# Substitutions in a nanobody designed against holo-[acyl-carrier-protein] synthase

Target, holo-[acyl-carrier-protein] synthase from Clostridia: MIIGVGVDTVEISRIEQSIQIEHFIHSVFTEGEIKNEHGNRAEYYATRFACKEAVFKALNRKLDFRTIETLNHEDGSPYVVNRYDVKNILISITTEAGLATAFCVIEN

Starting nanobody, numbered sequentially along the chain: QVQLVETGGGLVQPGGSLRLSCTASGFSIKFNFLTWYRQAPGKQRELVAVINSDDGTANYTDSVRGRFTISRDNTKNMVYLQMNSLKPEDTAVYYCNVLSGLSWGQGTQVTVSS

Structure prediction before any mutation:
Amino acid sequence: MIIGVGVDTVEISRIEQSIQIEHFIHSVFTEGEIKNEHGNRAEYYATRFACKEAVFKALNRKLDFRTIETLNHEDGSPYVVNRYDVKNILISITTEAGLATAFCVIEN
Amino acid sequence: QVQLVETGGGLVQPGGSLRLSCTASGFSIKFNFLTWYRQAPGKQRELVAVINSDDGTANYTDSVRGRFTISRDNTKNMVYLQMNSLKPEDTAVYYCNVLSGLSWGQGTQVTVSS
């Protein structure tokens, strides 16, 4: 049963500027997400920021960003480390026209 | 409706100080990253400072580090930028926003002139 949905879109350029500031990445992202960095740096962090926002909306509560950790399966698909009392947390991400969009569905 | 309104700009001499305010309405700043940007004539809007509203952790671009201080008051739903030791190159329209991005407000003009 679906119990929550969330969507978020962020301008990649805002994240690109922010990640140039010393220590910003560590204040937002987990060590696991930093080790998982791949592809275009600004797009990577923009999609992960959007994921965290989408998860917060699907949970219907806003928490510290570092409490949400998003990684990748071997096939490259993104996932959220499920530390919540729910059956499934599903995410999808895309980038287009300078925007990163993330979608989250929570099943119980 | 969700909005951010900037106030506190003005004309100051080099070496002077100003305190900018940003009032958020229609949403809570708690658990957000709040930002100040500035746009000088003929230039792109550039990030100045970011604060995590939850724990107050702040980050600054090199050009303002040590001179500007970003802060917030979660109970008043406000973000501030204390600007000290102002230089002519700090002349710009200053905007606040959330990092995830809302529509830009009108901003507040800061002019540093000898």
């Amino acid at each position: 049963m679906i119990i929550g949905v969330g969507v978020d879109t962020v301008e990649i350029s805002r994240i690109e500027q922010s990640i140039q500031i010393e220590h910003f990445i560590h204040s937002v992202f987990t060590e696991g997400e930093i080790k998982n960095e791949h592809g275009n740096r600004a797009e990577y962090y923009a999609t992960r920021f959007a994921c965290k926002e989408a998860v917060f909306k699907a949970l219907n509560r806003k928490l510290d960003f570092r409490t949400i950790e998003t990684l990748n399966h071997e096939d490259g698909s993104p996932y959220v480390v499920n530390r919540y009392d729910v059956k499934n947390i599903l995410i999808s991400i895309t980038t287009e026209a300078g925007l990163a969009t993330a979608f989250c569905v929570i099943e119980n | 409706q969700v909005q951010l309104v900037e106030t506190g700009g003005g004309l100051v001499q080099p070496g002077g100080s100003l305190r900018l305010s940003c009032t958020a309405s229609g949403f809570s700043i708690k658990f957000n990253f709040l930002t100040w940007y500035r746009q000088a004539p003929g230039k792109q809007r550039e990030l100045v400072a970011v604060i995590n509203s939850d724990d107050g952790t702040a980050n600054y671009t090199d050009s303002v580090r040590g001179r500007f201080t970003i802060s917030r008051d979660n109970t008043k739903n406000m973000v501030y930028l204390q600007m000290n030791s102002l230089k002519p190159e700090d002349t710009a329209v200053y905007y606040c926003n959330v990092l995830s991005g809302l529509s830009w407000g009108q901003g507040t003009q800061v002019t540093v002139s000898s």

All structures and binding changes here are computed predictions, not measurements.

Variant 1. With Phe31→Asn + Phe33→Trp + Leu99→Lys in the nanobody, computed binding goes down sharply. In the starting design, Phe31 rests against target Lys62 and Leu63, Phe33 against target Phe24, Val28 and Phe65, and Leu99 against target Arg14, Ile15, Phe24 and Phe49. The variant cannot be placed reliably. Lysine plausibly suits this oily site poorly, especially beside an arginine, although the other substitutions may contribute.

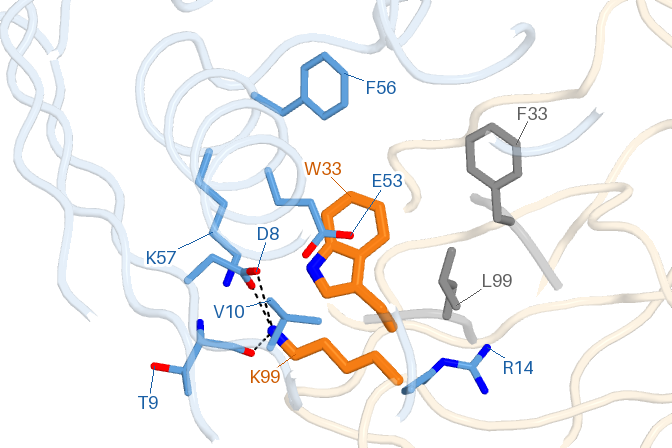
Leu99→Lys and Phe33→Trp, with old side chains gray, new ones orange and target residues, including Arg14, Glu53 and Lys57, blue. Here and below, any dashes link polar atoms that lie close in one sampled model; only those that persist from model to model count as bonds in the text.

Variant 2. Asp54→Lys + Asn59→Gln + Val98→Glu leaves computed binding essentially unchanged, so the starting design stays. Lys54 turns a like-charge pairing with target Asp64 into a salt bridge, but nanobody Asp55 loses its bridge to target Arg66, perhaps cancelling the gain. Gln59 still touches target Ile21, and Glu98 keeps the backbone hydrogen bond to target Arg14.

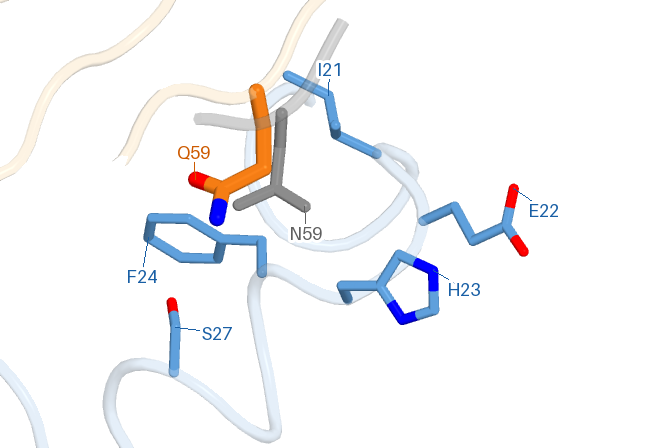
Asn59→Gln beside target Ile21, His23, Phe24 and Ser27.

Variant 3. Phe33→His + Leu34→Met + Leu102→Arg is far less likely to bind than the starting design, by the model, and yields no dependable complex. Leu34 has no lasting target contact and Leu102 only grazes target Arg14. Suspicion therefore falls on replacing Phe33, in its hydrophobic patch, with a smaller, more polar ring.

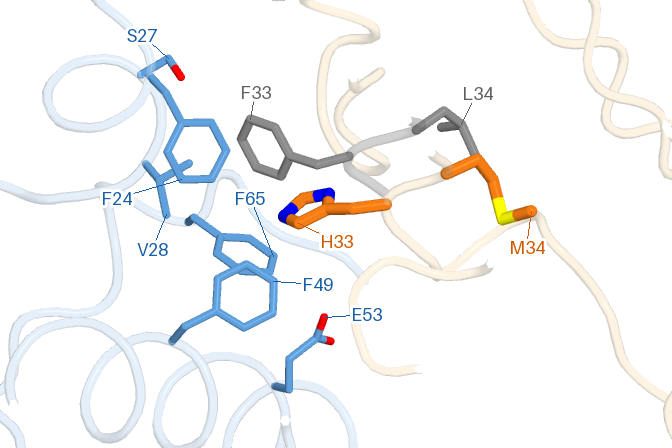
Phe33→His and Leu34→Met with target Phe24, Val28, Phe49 and Phe65.

Variant 4. Ile29→Val + Asn32→His + Leu102→Arg outperforms the starting design in silico and becomes the best design so far. Arg102 lies against the oppositely charged target Glu11, while nanobody Phe33 gains target Phe49 and nanobody Tyr37 hydrogen-bonds to target Arg14. These gains may outweigh the losses, which include Asn32's hydrogen bond to target Lys62. Neither Val29 nor His32 steadily touches the target.

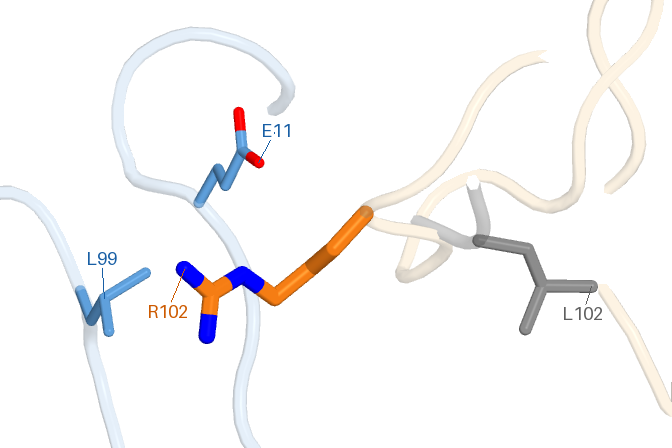
Leu102→Arg near target Glu11, with the earlier nanobody overlaid on the new pose.

Variant 5. Asn52→Val + Asp55→Glu + Asn59→Phe underperforms the best design so far in silico. Both asparagines hydrogen-bond to target Ser27, which their nonpolar replacements cannot do. Val52 instead meets target Arg66, Phe59 spreads over target Ile21, His23, Phe24 and Ser27, and Glu55 preserves the salt bridge to target Arg66. The new packing apparently fails to repay the lost polar bonds.

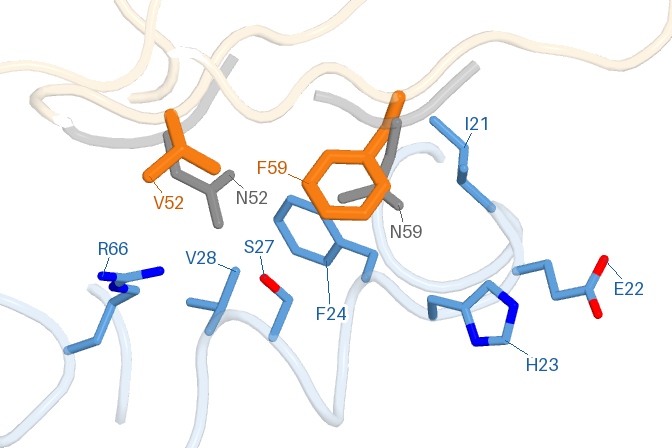
Asn59→Phe and Asn52→Val with target His23, Phe24, Ser27 and Arg66.

Variant 6. After Phe33→Tyr + Asn52→Leu + Asn59→Thr, computed binding goes down steeply, and the model settles on no arrangement. Tyrosine would bring a hydroxyl into the hydrophobic patch around Phe33, and both asparagines that bond to target Ser27 are gone. Either change could be responsible.

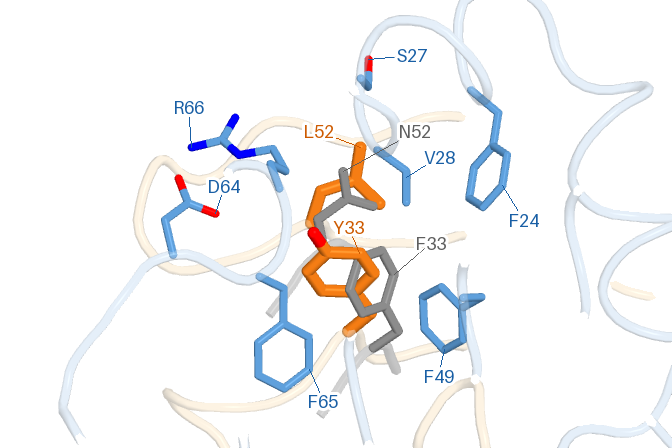
Phe33→Tyr and Asn52→Leu with target Phe24, Ser27, Val28 and Phe65.

Variant 7. Asn59→Ile + Val98→Glu + Ser100→Trp is much less likely to bind, by the model, and its placement is uncertain. Glu98 is tolerated in variant 2, which points toward the other substitutions. Isoleucine cannot reproduce Asn59's hydrogen bond to target Ser27, and tryptophan may be too bulky where Ser100 meets target Val10.

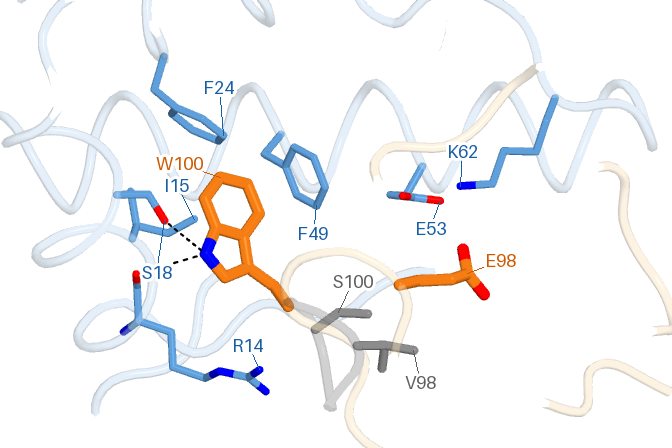
Ser100→Trp and Val98→Glu with target Arg14, Phe24, Phe49 and Glu53.

Variant 8. With Ser28→Thr + Ser100→Lys + Arg102→Ile, computed binding goes up, and all three substitutions are carried forward. Lys100 keeps the contact with target Val10 and adds a salt bridge to target Asp8 and a backbone-to-backbone hydrogen bond with target Glu11. These plausibly drive the gain, despite the nearby positive charge of target Lys57. Ile102 trades packing against target Glu11 for a backbone hydrogen bond to target Arg14, and position 28 remains outside the interface.

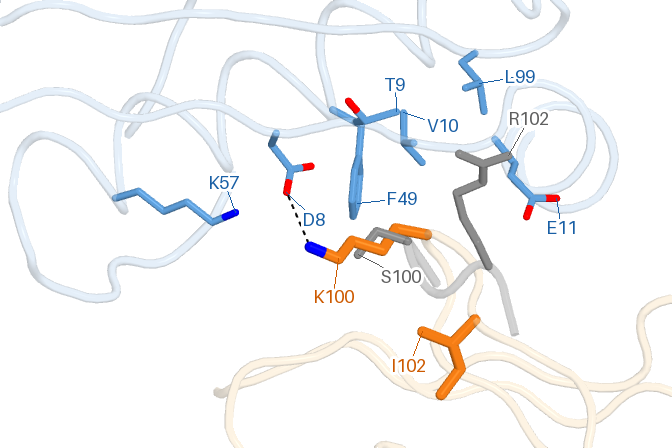
Ser100→Lys and Arg102→Ile with target Asp8, Val10, Glu11 and Lys57.

Variant 9. Asn59→Arg + Lys100→His + Gly101→Gln greatly underperforms variant 8 in silico, with no trustworthy bound structure. Mostly neutral histidine is a poor stand-in for lysine opposite target Asp8. Long arginine may also fit badly where Asn59 now hydrogen-bonds to target His23 and the backbone of target Phe24.

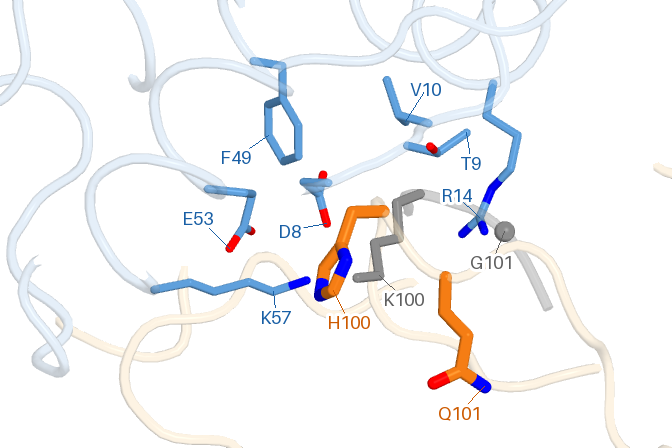
Lys100→His and Gly101→Gln with target Asp8, Val10, Arg14 and Lys57.

Variant 10. Phe31→Asp + Leu34→Met + Ile102→Arg is more likely to bind, by the model, and replaces variant 8 as the best design so far. Asp31 touches target Lys62 as the phenylalanine does, Arg102 returns to target Glu11, and Met34 makes no steady contact. Better charge matching may help, although neither pair forms a salt bridge. Nanobody Tyr37 and Leu99 gain contacts with target Arg14, while nanobody Lys100 loses its backbone bond to target Glu11.

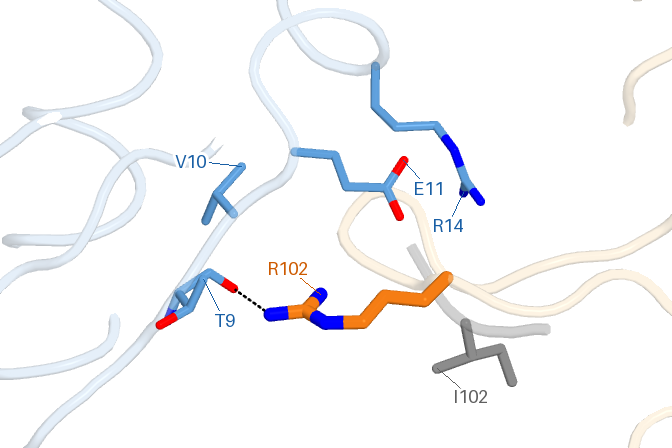
Ile102→Arg beside target Val10, Glu11 and Arg14.

Variant 11. With Asn59→His + Gly101→Gln + Arg102→Gln, computed binding goes down. His59 keeps the hydrogen bond to target Ser27 but loses those to target His23 and Phe24. Gln102 only brushes target Glu11, and Gln101 retains glycine's backbone bond to target Arg14. The reduced contacts at positions 59 and 102 are the likeliest causes.

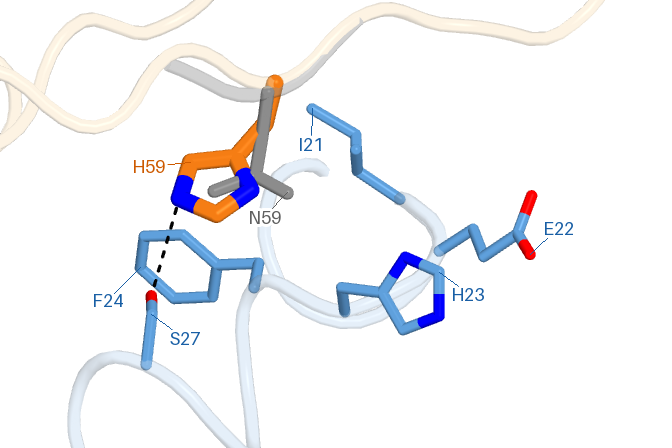
Asn59→His beside target Ile21, His23, Phe24 and Ser27.

Variant 12. Phe33→Ser + Asp54→Asn + Leu99→Phe underperforms by a wide margin in silico, leaving no reliable contacts to inspect. Serine is probably too small to span target Phe24, Val28, Phe49 and Phe65, and a rigid ring may crowd Leu99's site. Asp54, only marginally in contact with target Asp64, seems less important.

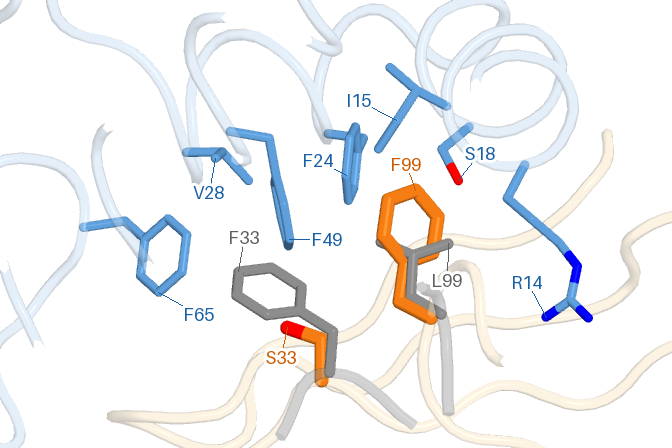
Leu99→Phe and Phe33→Ser overlaid on the earlier design's pose, with target Phe24, Val28, Phe49 and Phe65.

Variant 13. Ser53→Arg + Leu99→Glu + Arg102→Gly makes the nanobody far less likely to bind, by the model, which finds no convincing complex. Glutamate would put a charge against target Phe24 and Phe49, where shedding its water is probably costly. Glycine also removes the side chain that reaches target Glu11.

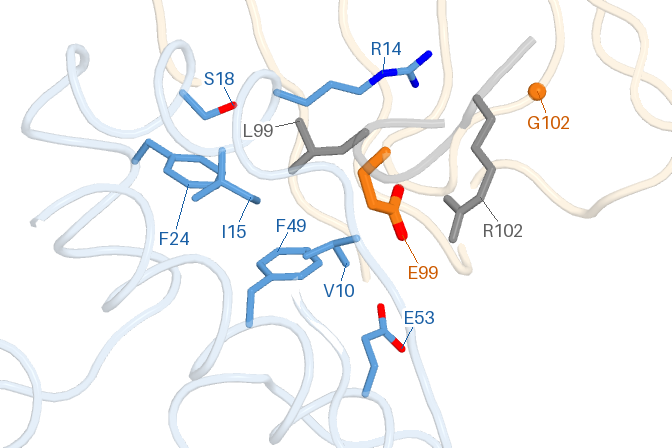
Leu99→Glu and Arg102→Gly with target Arg14, Ile15, Phe24 and Phe49.

Variant 14. For Asp31→Trp + Val50→Phe + Leu99→Asn, computed binding goes down heavily, and the bound position is unresolved. Asparagine is close to leucine in size but polar, so it likely mismatches target Phe24 and Phe49. The new rings could also crowd target Lys62, next to position 31, and target Phe24, next to position 50.

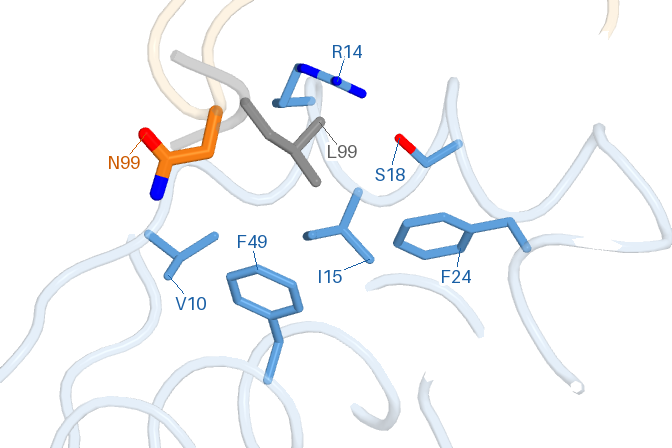
Leu99→Asn among target Arg14, Ile15, Phe24 and Phe49.

Variant 15. Asn52→Thr + Ala58→Gln + Leu99→Val strongly underperforms in silico, again without a well-defined complex. Valine is hydrophobic but may be too short to reach target Phe24 and Phe49. Threonine may equally miss Asn52's hydrogen bond to target Ser27, and glutamine adds bulk where Ala58 skims target His23.

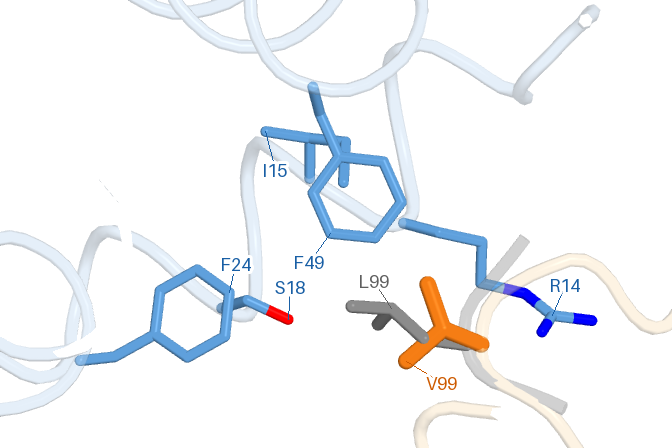
Leu99→Val among target Ile15, Ser18, Phe24 and Phe49.

Variant 16. With Asn52→His + Asn59→Gln + Gly101→Gln, computed binding goes down sharply, although a complex is still predicted. His52 touches target Ser27 without hydrogen-bonding to it. Gln59 bonds to that serine and the backbone of target His23, but loses target Ile21 and the bond to target Phe24. Gln101 keeps its backbone bond to target Arg14. Nanobody Asp31, Val50 and Thr57 also lose contacts, suggesting a wider loosening.

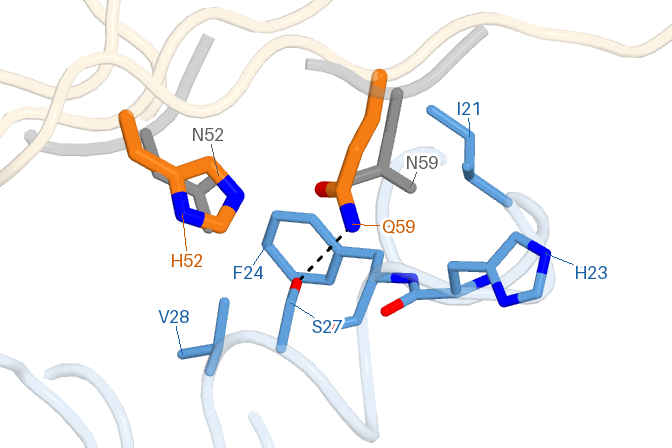
Asn59→Gln and Asn52→His with target Ile21, His23, Phe24 and Ser27.

The best design overall is variant 10, which far outperforms the starting nanobody in silico. It carries Ser28→Thr + Ile29→Val + Phe31→Asp + Asn32→His + Leu34→Met + Ser100→Lys + Leu102→Arg, and its interface is predicted with confidence.

Final nanobody: QVQLVETGGGLVQPGGSLRLSCTASGFTVKDHFMTWYRQAPGKQRELVAVINSDDGTANYTDSVRGRFTISRDNTKNMVYLQMNSLKPEDTAVYYCNVLKGRSWGQGTQVTVSS

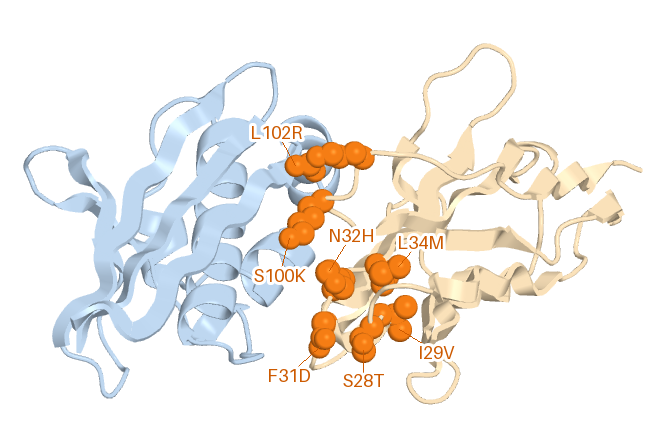
The whole final complex, with the target pale blue, the nanobody pale orange and side chains that differ from the start as orange spheres.

Against this target, the predictions favor a hydrophobic centre in which nanobody Phe33 and Leu99 together cover target Phe24, Val28, Phe49 and Phe65. Every variant that alters either residue fares far worse, although each carries other substitutions too. Beside this centre, they favor short amides at nanobody positions 52 and 59, hydrogen-bonded to the target helix bearing His23, Phe24 and Ser27. Glutamine at 59 is tolerated in one setting, but no variant replacing either asparagine improves.

The nanobody's CDR3 loop holds target Arg14 through backbone hydrogen bonds at positions 98, 99 and 101, supported by framework Tyr37 and Trp104. Nearby, the predictions favor lysine at nanobody position 100, facing target Asp8. Position 102 is more permissive: arginine complements target Glu11, yet isoleucine also appears in an improved variant. The predictions disfavor combinations that add polarity or change size at nanobody positions 33 and 99, put nonpolar side chains at 52 and 59, place a ring at 100, or replace Gly101 with glutamine.